The target is UPF0235 protein GCM10011342_28160 from Aquisalinus, possibly a single domain of it: MPIETIIAVRVQPNASRDAVEGFGPDAAGAPVLRLRITAVPDKGKANKAVVKLLAAATGLPKSAISIIAGDKSRSKTVRFEASPDTVRTALENASKEQGS

The starting binder is a nanobody, numbered sequentially along its chain: QVQLVETGGGLVQAGGSLRLSCAASGRTISIFLMAWFRQAPGTEREFVALISDEGKTAYADSVKGRFVISRDNDKNMAYLQMNSLKSEDTAIYYCGAIENPARGFGSVRELIQYWGQGTQVTVSS

The two are predicted to dock like this:
């Protein structure tokens, strides 16, 4: 079974708290997962914080999560070694616990 | 509006090597995620490898350490170097592309917007 999932992520660095805020549309109407991270926008620190936050939110190991595009951008493409349904359910649950 | 054409397939002995090429036309692939999939008879297309527009790669466990995906944006090409081939690598290999991979949510297979016609790889013992 293929278990490669990708999602679009938008990151707000220098936030007061790490949080998965949930999915919302981008300018073209496509779903984007919004994240807040406390890490500064520094080489690699923000990306490590994103992977750590998503691992905690999904229960997946960090090795199953990688940023495949947007290393230096707030708009990132993240790969998960898990089914789309597993990833969606976990992230939606995490956003309910952390967002409004 | 993007056409993908795979070449380089053929018959090869087990343990051998083969390089597949994916030529893109219509648009530059510089902003595309490129991927290889394969399909054996009676199965669904199976993920093999991807390479992002920024050069990050991922591989199916079954091919890790043996296959290498690469791209050459100046030539509008993607490649799959296949080493240490096994009989279970026999399949039709497809090149696929996702424009602006930061859009959407889903499996890589579901998000592919453009597929090539495929090229046959047959590994004999």
């Amino acid at each position: 079974m293929p278990i490669e999932t990708i999602i679009a992520v938008r990151v707000q660095p220098n936030a007061s708290r790490d949080a998965v805020e949930g999915f919302g549309p981008d300018a073209a109407g496509a779903p984007v997962l919004r994240l807040r991270i406390t890490a500064v926008p520094d080489k690699g620190k923000a990306n490590k914080a994103v992977v750590k936050l998503l691992a905690a939110a999904t229960g997946l190991p960090k090795s199953a999560i990688s940023i495949i595009a947007g290393d230096k951008s707030r708009s990132k493409t993240v790969r998960f070694e898990a089914s789309p349904d597993t990833v969606r359910t976990a992230l939606e649950n995490a956003s309910k616990e952390q967002g409004s | 509006q993007v056409q993908l054409v795979e070449t380089g397939g053929g018959l090869v002995q087990a343990g051998g090597s083969l390089r597949l090429s994916c030529a893109a036309s219509g648009r530059t692939i510089s902003i595309f995620l490129m991927a290889w999939f394969r399909q054996a008879p009676g199965t669904e297309r199976e993920f093999v490898a991807l390479i992002s527009d920024e050069g990050k790669t991922a591989y199916a466990d079954s091919v890790k350490g043996r296959f290498v995906i690469s791209r050459d944006n100046d030539k509008n090409m993607a490649y799959l170097q296949m080493n240490s081939l096994k009989s279970e690598d026999t399949a039709i290999y497809y090149c696929g592309a996702i424009e602006n991979p930061a859009r959407g949510f889903g499996s890589v297979r579901e998000l592919i917007q453009y597929w090539g016609q495929g090229t046959q790889v047959t590994v004999s013992s």

Every structure here is computed, so read each effect on binding as a prediction rather than a measurement.

Incorporating p.Pro101Asp and p.Val108Met, both in CDR3, is predicted to reduce affinity. The backbone of binder Pro101 hydrogen bonds to target Thr77, whereas Asp101 finds no steady partner. Met108 rests on target Ile6 but gives up the packing and backbone hydrogen bond that valine has with target Glu4. Either loss could be responsible, and the starting design remains the reference.

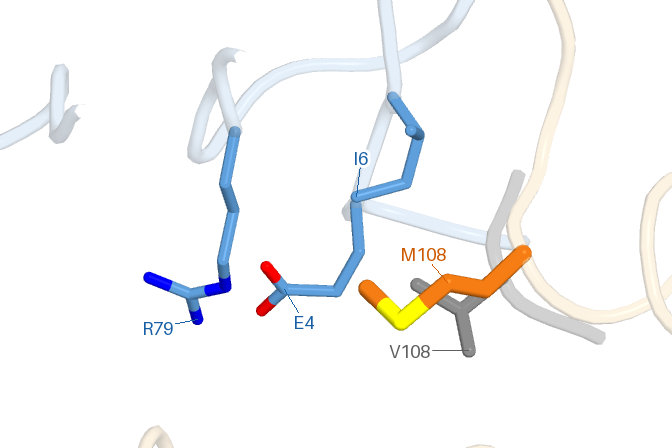
The p.Val108Met site with target Glu4, Ile6 and Arg79, showing the old side chain in gray, the new in orange and target residues in blue. These views use one predicted model apiece and draw its polar contacts as dashes; the text counts only contacts that most of the models share.

Modeling suggests that, with p.Ser52Gly in CDR2, the binder gains affinity. Serine packs against target Ile68 and hydrogen bonds to its backbone, while glycine only grazes it. Contacts with target Ala69 and Ala8 also disappear, so the contacts do not explain the gain. Perhaps glycine lets the loop settle with less strain. This variant becomes the reference.

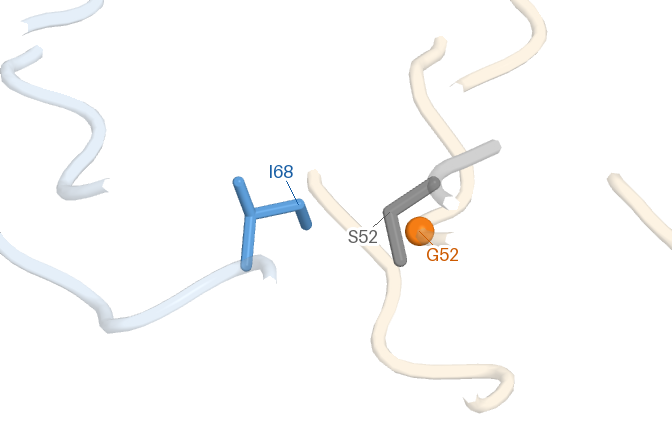
The p.Ser52Gly site beside target Ile68.

The binder with p.Asn100Leu in CDR3 should bind about as tightly as the reference. Leucine packs against target Ala69 and Thr77, which asparagine hardly reaches. Binder Leu33 also meets target Ile68, and binder Gly104 regains its backbone bond to target Ala8. The extra contacts bring no clear benefit, and the mutation is not kept.

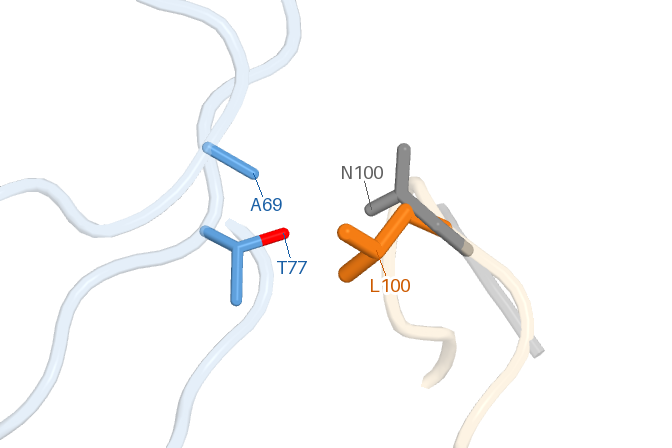
The p.Asn100Leu site with target Ala69 and Thr77.

For p.Leu50Glu with p.Tyr59Phe, both in CDR2, the computed verdict is strongly detrimental. Position 50 trades packing on target Ile68 for a salt bridge to target Arg79, and position 59 loses its faint contact with target Glu4 and Arg79. Binder Lys56 also comes off Ile68. The new charge pair may not repay the lost hydrophobic packing, though the two mutations cannot be separated. Both are dropped.

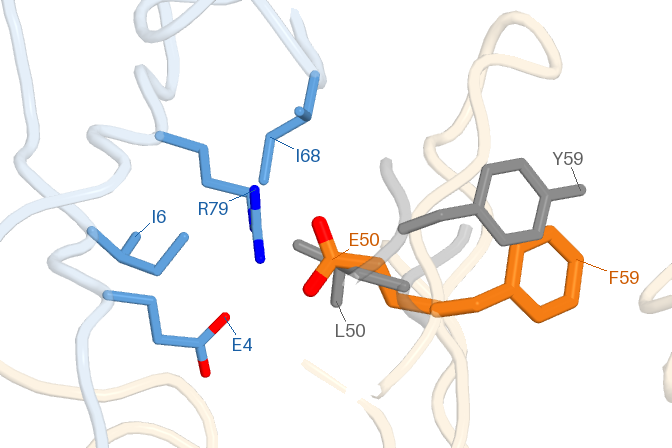
The p.Leu50Glu and p.Tyr59Phe sites with target Glu4, Ile6, Ile68 and Arg79.

The predicted outcome of p.Gly52Phe and p.Lys56Arg in CDR2 is a large loss of binding. In the reference, Gly52 skims target Ile68, while Lys56 lies against it and forms a salt bridge with target Asp71. The variant has no reliable placement on the target. Since arginine keeps the charge, crowding by phenylalanine is the likelier cause.

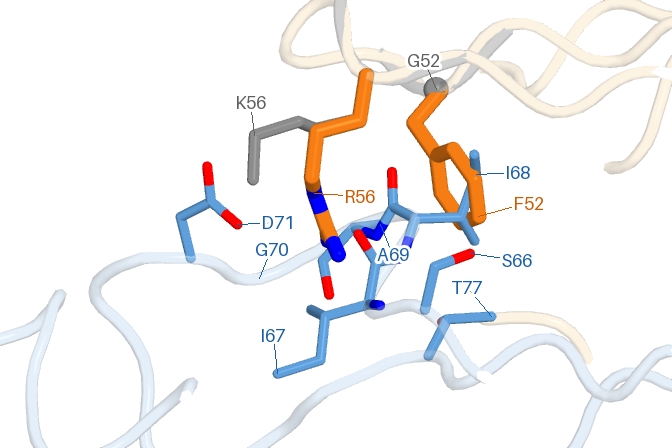
The p.Gly52Phe and p.Lys56Arg variant laid onto the reference pose, with target Ser66 through Asp71 and Thr77.

Introducing p.Phe105Tyr in CDR3 is expected to lower affinity. Phenylalanine sits in a largely hydrophobic pocket formed by target Thr5, Ile7, Phe23, Pro84, Val87 and Arg88. Tyrosine picks up target Pro31 but leaves Thr5, Pro84 and Val87. Its hydroxyl is costly to bury and probably shifts the ring, so phenylalanine stays.

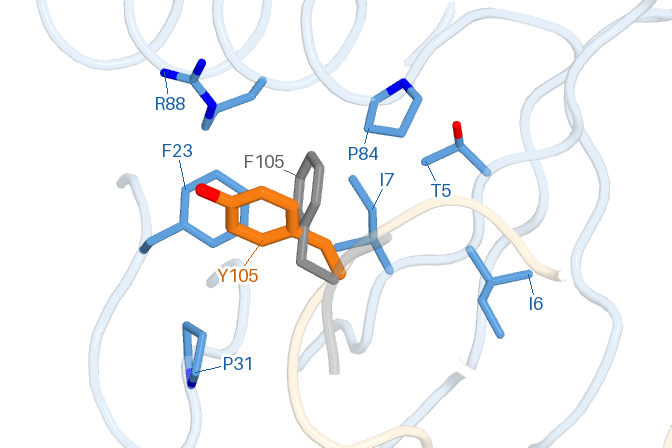
The p.Phe105Tyr site with target Thr5, Ile7, Phe23, Pro31, Pro84 and Arg88.

Modeling indicates that p.Gly106Ile and p.Val108Lys in CDR3 together cost much of the binder's affinity. The original residues pair backbone to backbone with target Ile6 and Glu4, respectively, and valine packs against both. No dependable complex emerges for the variant. Disruption of this strand pairing is plausible, but neither mutation can be singled out.

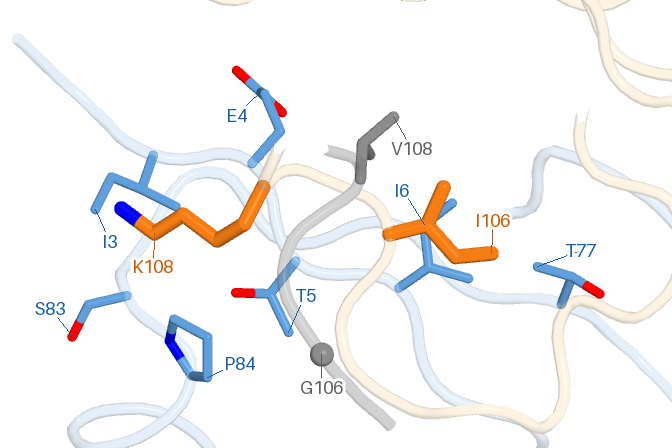
The p.Gly106Ile and p.Val108Lys variant laid onto the reference pose, with target Ile3 through Ile6 and Pro84.

A binder carrying p.Leu33Val in CDR1 and p.Gly106Tyr in CDR3 is predicted to bind far less tightly than the reference. Leu33 only brushes target Ile6, Ile68, Ala69 and Thr77, whereas Gly106 bonds to the Ile6 backbone. A bulky ring might disturb that bond, but the new pose is too uncertain to tell.

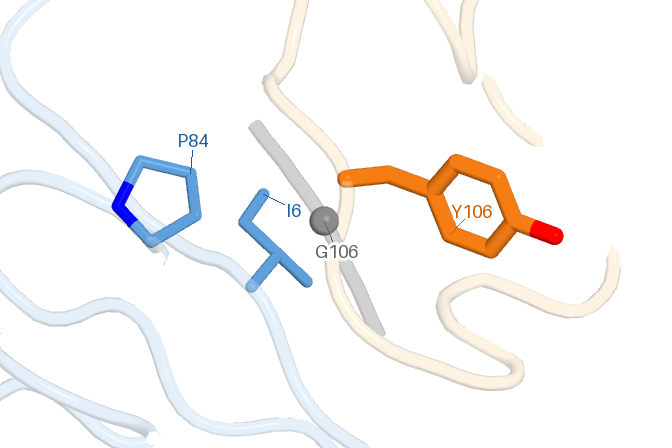
The p.Gly106Tyr site with target Ile6 and Pro84.

Pairing p.Leu50Tyr in CDR2 with p.Val108Pro in CDR3 is computed to be highly detrimental. The variant yields no trustworthy pose, leaving only chemistry to go on. Proline has no amide hydrogen to donate, which could break the backbone pairing with target Glu4, and tyrosine may be too large where leucine meets target Ile68.

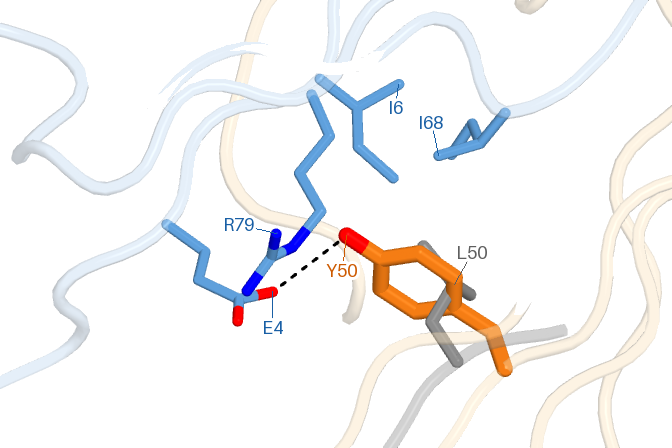
The p.Leu50Tyr site with target Glu4, Ile6, Ile68 and Arg79.

The modeled effect of p.Gly52Leu in CDR2 is a steep drop in binding. Replacing the glycine next to target Ile68 is enough, alone, to leave the binder without a convincing fit. With glycine preferred over serine, and both the leucine and phenylalanine variants faring badly, this position appears to have very little room.

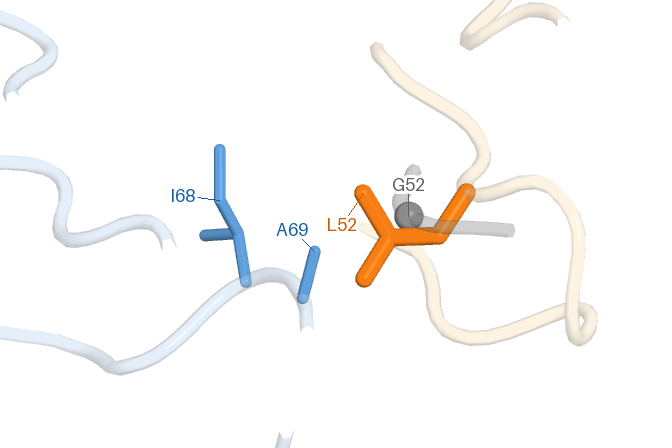
The p.Gly52Leu site with target Ile68 and Ala69.

Incorporating p.Asp53Gly in CDR2 and p.Gly106Ser in CDR3 is predicted to reduce affinity sharply. Asp53 has only a light contact with target Ala69, and Gly106 supplies the backbone bond to target Ile6. The variant cannot be placed with confidence, so contacts offer no explanation. Either mutation might alter the shape of its loop.

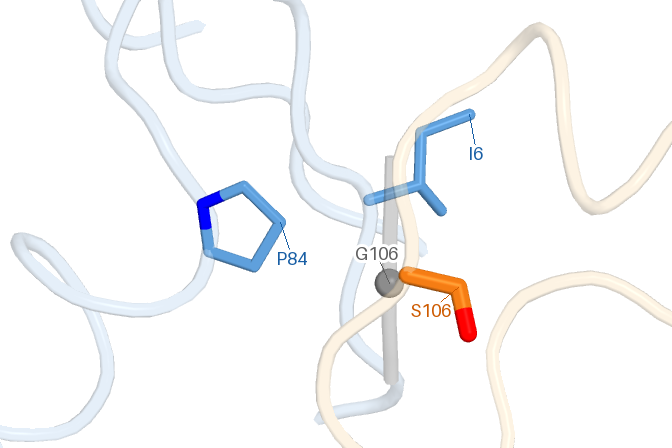
The p.Gly106Ser site with target Ile6 and Pro84.

Modeling suggests that, with p.Glu54Tyr in CDR2 and p.Leu111Arg in CDR3, the binder roughly retains its affinity. Tyr54 packs against target Asp71 and removes a like-charge pairing, but forfeits hydrogen bonds to the backbone of target Gly70 and Asp71. Binder Lys56 loses its salt bridge too. Arg111 lies on target Ile6 as leucine does, presumably using its aliphatic stem. Gains and losses may cancel, and the reference stands.

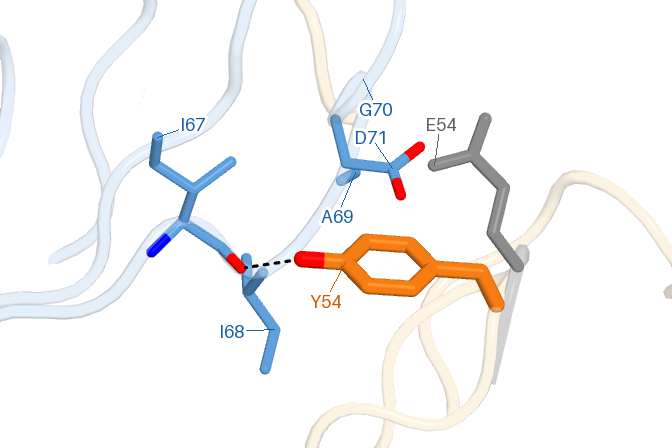
The p.Glu54Tyr site with target Ile67 through Asp71.

The binder with p.Ala102Pro in CDR3 is expected to bind more tightly than the reference. Alanine scarcely reaches target Ile6, while proline packs against both Ile6 and Thr77, and binder Ile98 now meets Ile6 as well. The ring probably fills space over these target strands and may also stiffen the loop. The reference now carries Gly52 and Pro102.

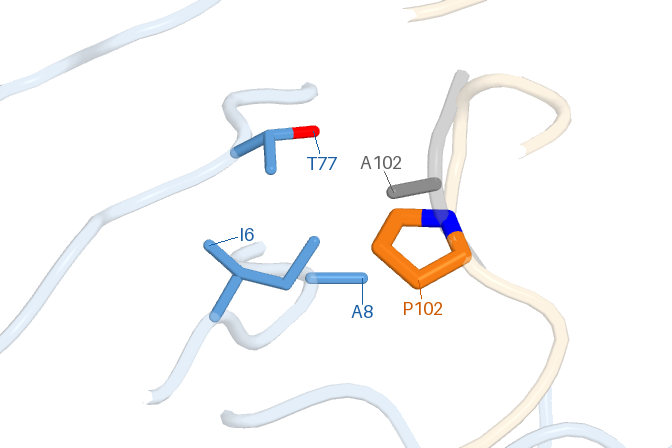
The p.Ala102Pro site with target Ile6, Ala8 and Thr77.

For p.Ile98Trp in CDR3, the predicted verdict is severely detrimental. Isoleucine's packing on target Ile6 gives way to a glancing contact with target Ile68. Target Glu4 also loses its packing with binder Phe47 and its backbone bond to binder Val108. Despite some new contacts elsewhere, the large indole seems to push the binder out of position.

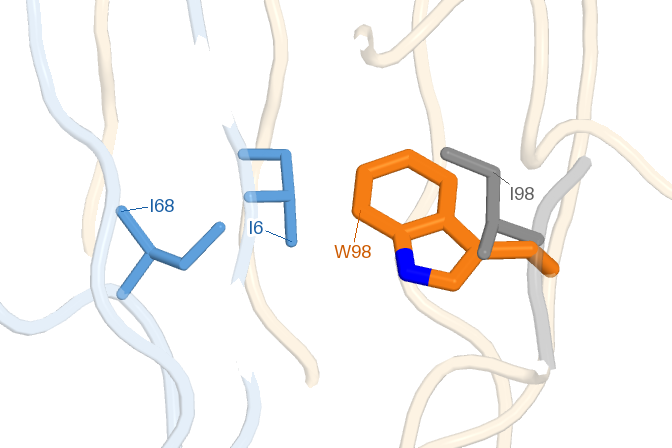
The p.Ile98Trp site with target Ile6 and Ile68.

The computed result of p.Leu33Pro in CDR1 with p.Leu111Pro in CDR3 is a major loss of binding. Pro33 packs against target Ile68 and Ala69, and Pro111 keeps the contact with target Ile6. CDR2 contacts shift, however: binder Asp53 gains a backbone bond to Ile68, Glu54 loses its bonds to target Gly70 and Asp71, and Lys56 leaves Ile68. One or both prolines may distort the loops.

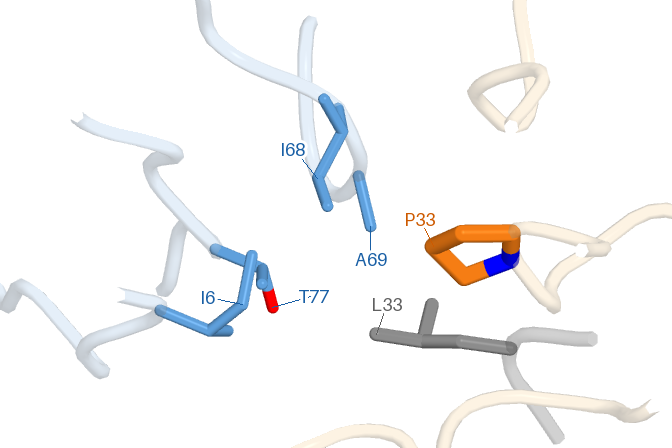
The p.Leu33Pro site with target Ile6, Ile68, Ala69 and Thr77.

Adding p.Asn100Leu and p.Gly106Asp in CDR3 is predicted to boost affinity. Leu100 replaces a hydrogen bond to target Thr77 with packing, and Asp106 preserves the backbone bond to target Ile6. Binder Ile98 leaves Ile6, but Pro102 extends onto target Ile7 and Ala8, and the Phe105 backbone bonds to target Arg88. Leu100 alone is neutral in the earlier Ala102 background, so the gain could come from Asp106 or from the combination. Evidently position 106 need not be glycine. Both mutations join the reference.

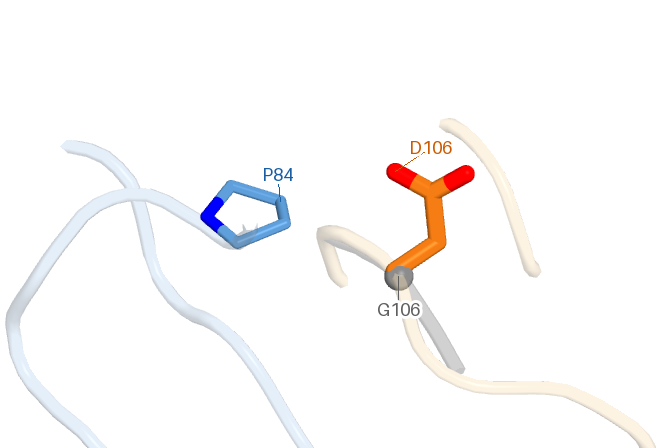
The p.Gly106Asp site beside target Pro84.

Modeling suggests that, with p.Leu100Glu in CDR3, the binder loses a great deal of affinity. Glutamate abandons the packing on target Thr77 and finds no lasting replacement, perhaps because its charge favors solvent. Binder Phe105 also loses target Thr5 and its bond to target Arg88, while binder Lys64 approaches the like-charged target Arg79. Leucine stays.

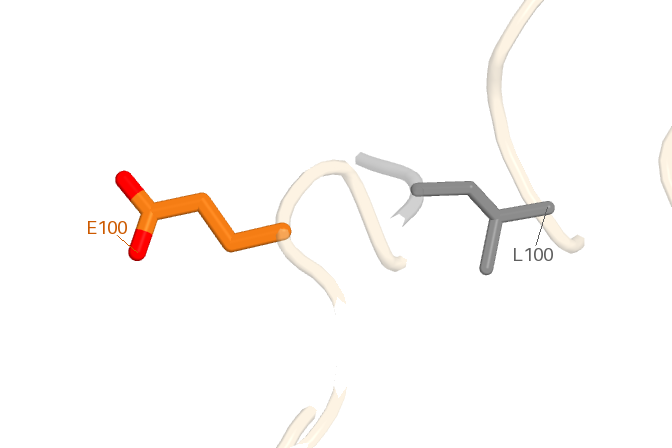
The p.Leu100Glu site, with the old binder laid onto the new pose and no target residue near enough to draw.

The binder with p.Phe105Arg in CDR3 is expected to bind less tightly than the reference. Arginine forms a salt bridge with target Glu92 and lies against target Phe23, Pro31 and Arg88, but loses Thr5, Ile7, Pro84 and Val87. As with tyrosine, a more polar side chain seems to fill this pocket less well, and the mutation is dropped.

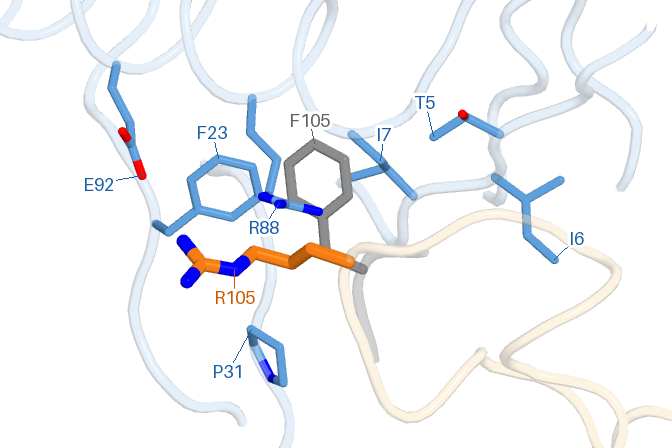
The p.Phe105Arg site with target Thr5, Ile7, Phe23, Pro31, Arg88 and Glu92.

For p.Lys56Glu in CDR2 with p.Phe105Tyr in CDR3, the modeled verdict is strongly detrimental. Glu56 still rests on target Ile68, but faces target Asp71 with a like charge where lysine makes a salt bridge. Tyr105 again leaves target Thr5, Pro84 and Val87, and loses the backbone bond to Arg88. Tyrosine alone costs less in an earlier reference, suggesting that the charge reversal adds to the damage. Neither is kept.

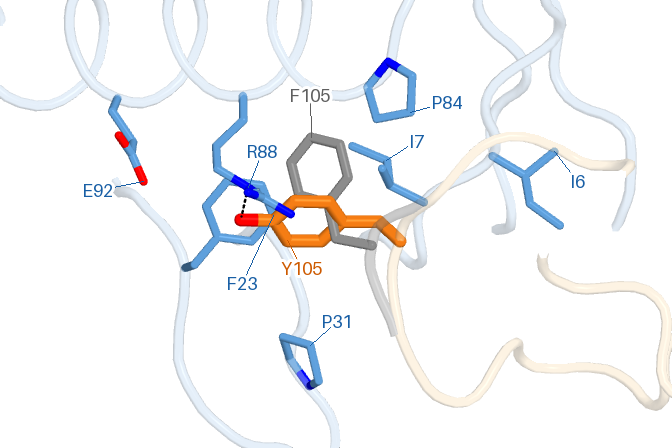
The p.Phe105Tyr site with target Ile7, Phe23, Pro31, Pro84, Arg88 and Glu92.

The best design overall carries p.Ser52Gly, p.Asn100Leu, p.Ala102Pro and p.Gly106Asp, has a confidently modeled interface, and is predicted to bind far better than the start: QVQLVETGGGLVQAGGSLRLSCAASGRTISIFLMAWFRQAPGTEREFVALIGDEGKTAYADSVKGRFVISRDNDKNMAYLQMNSLKSEDTAIYYCGAIELPPRGFDSVRELIQYWGQGTQVTVSS

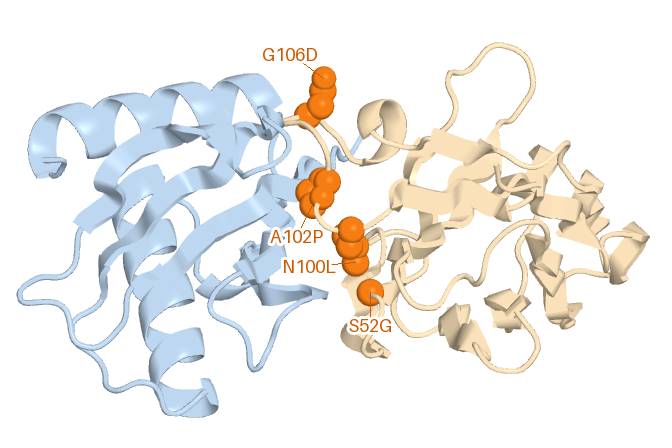
The final complex, with the target pale blue, the binder pale orange and side chains that differ from the start as orange spheres.

The predictions favor a binder whose CDR3 pairs backbone to backbone with target Ile6 and Glu4, through positions 106 and 108, and covers the nearby strands with modest hydrophobic side chains. That means proline at 102, isoleucine rather than tryptophan at 98, and leucine or asparagine rather than glutamate at 100. Binder Phe105 suits the pocket around target Ile7, Phe23 and Val87 better than tyrosine or arginine does. Aspartate fits at 106 alongside Leu100. Other replacements there, and all replacements of Val108, fare poorly, though only ever tested with a second mutation.

In CDR2, the predictions favor glycine at 52, Leu50 against target Ile68, and a positive Lys56 facing target Asp71. They argue against bulk at 52 and against giving up hydrophobic packing to gain a salt bridge.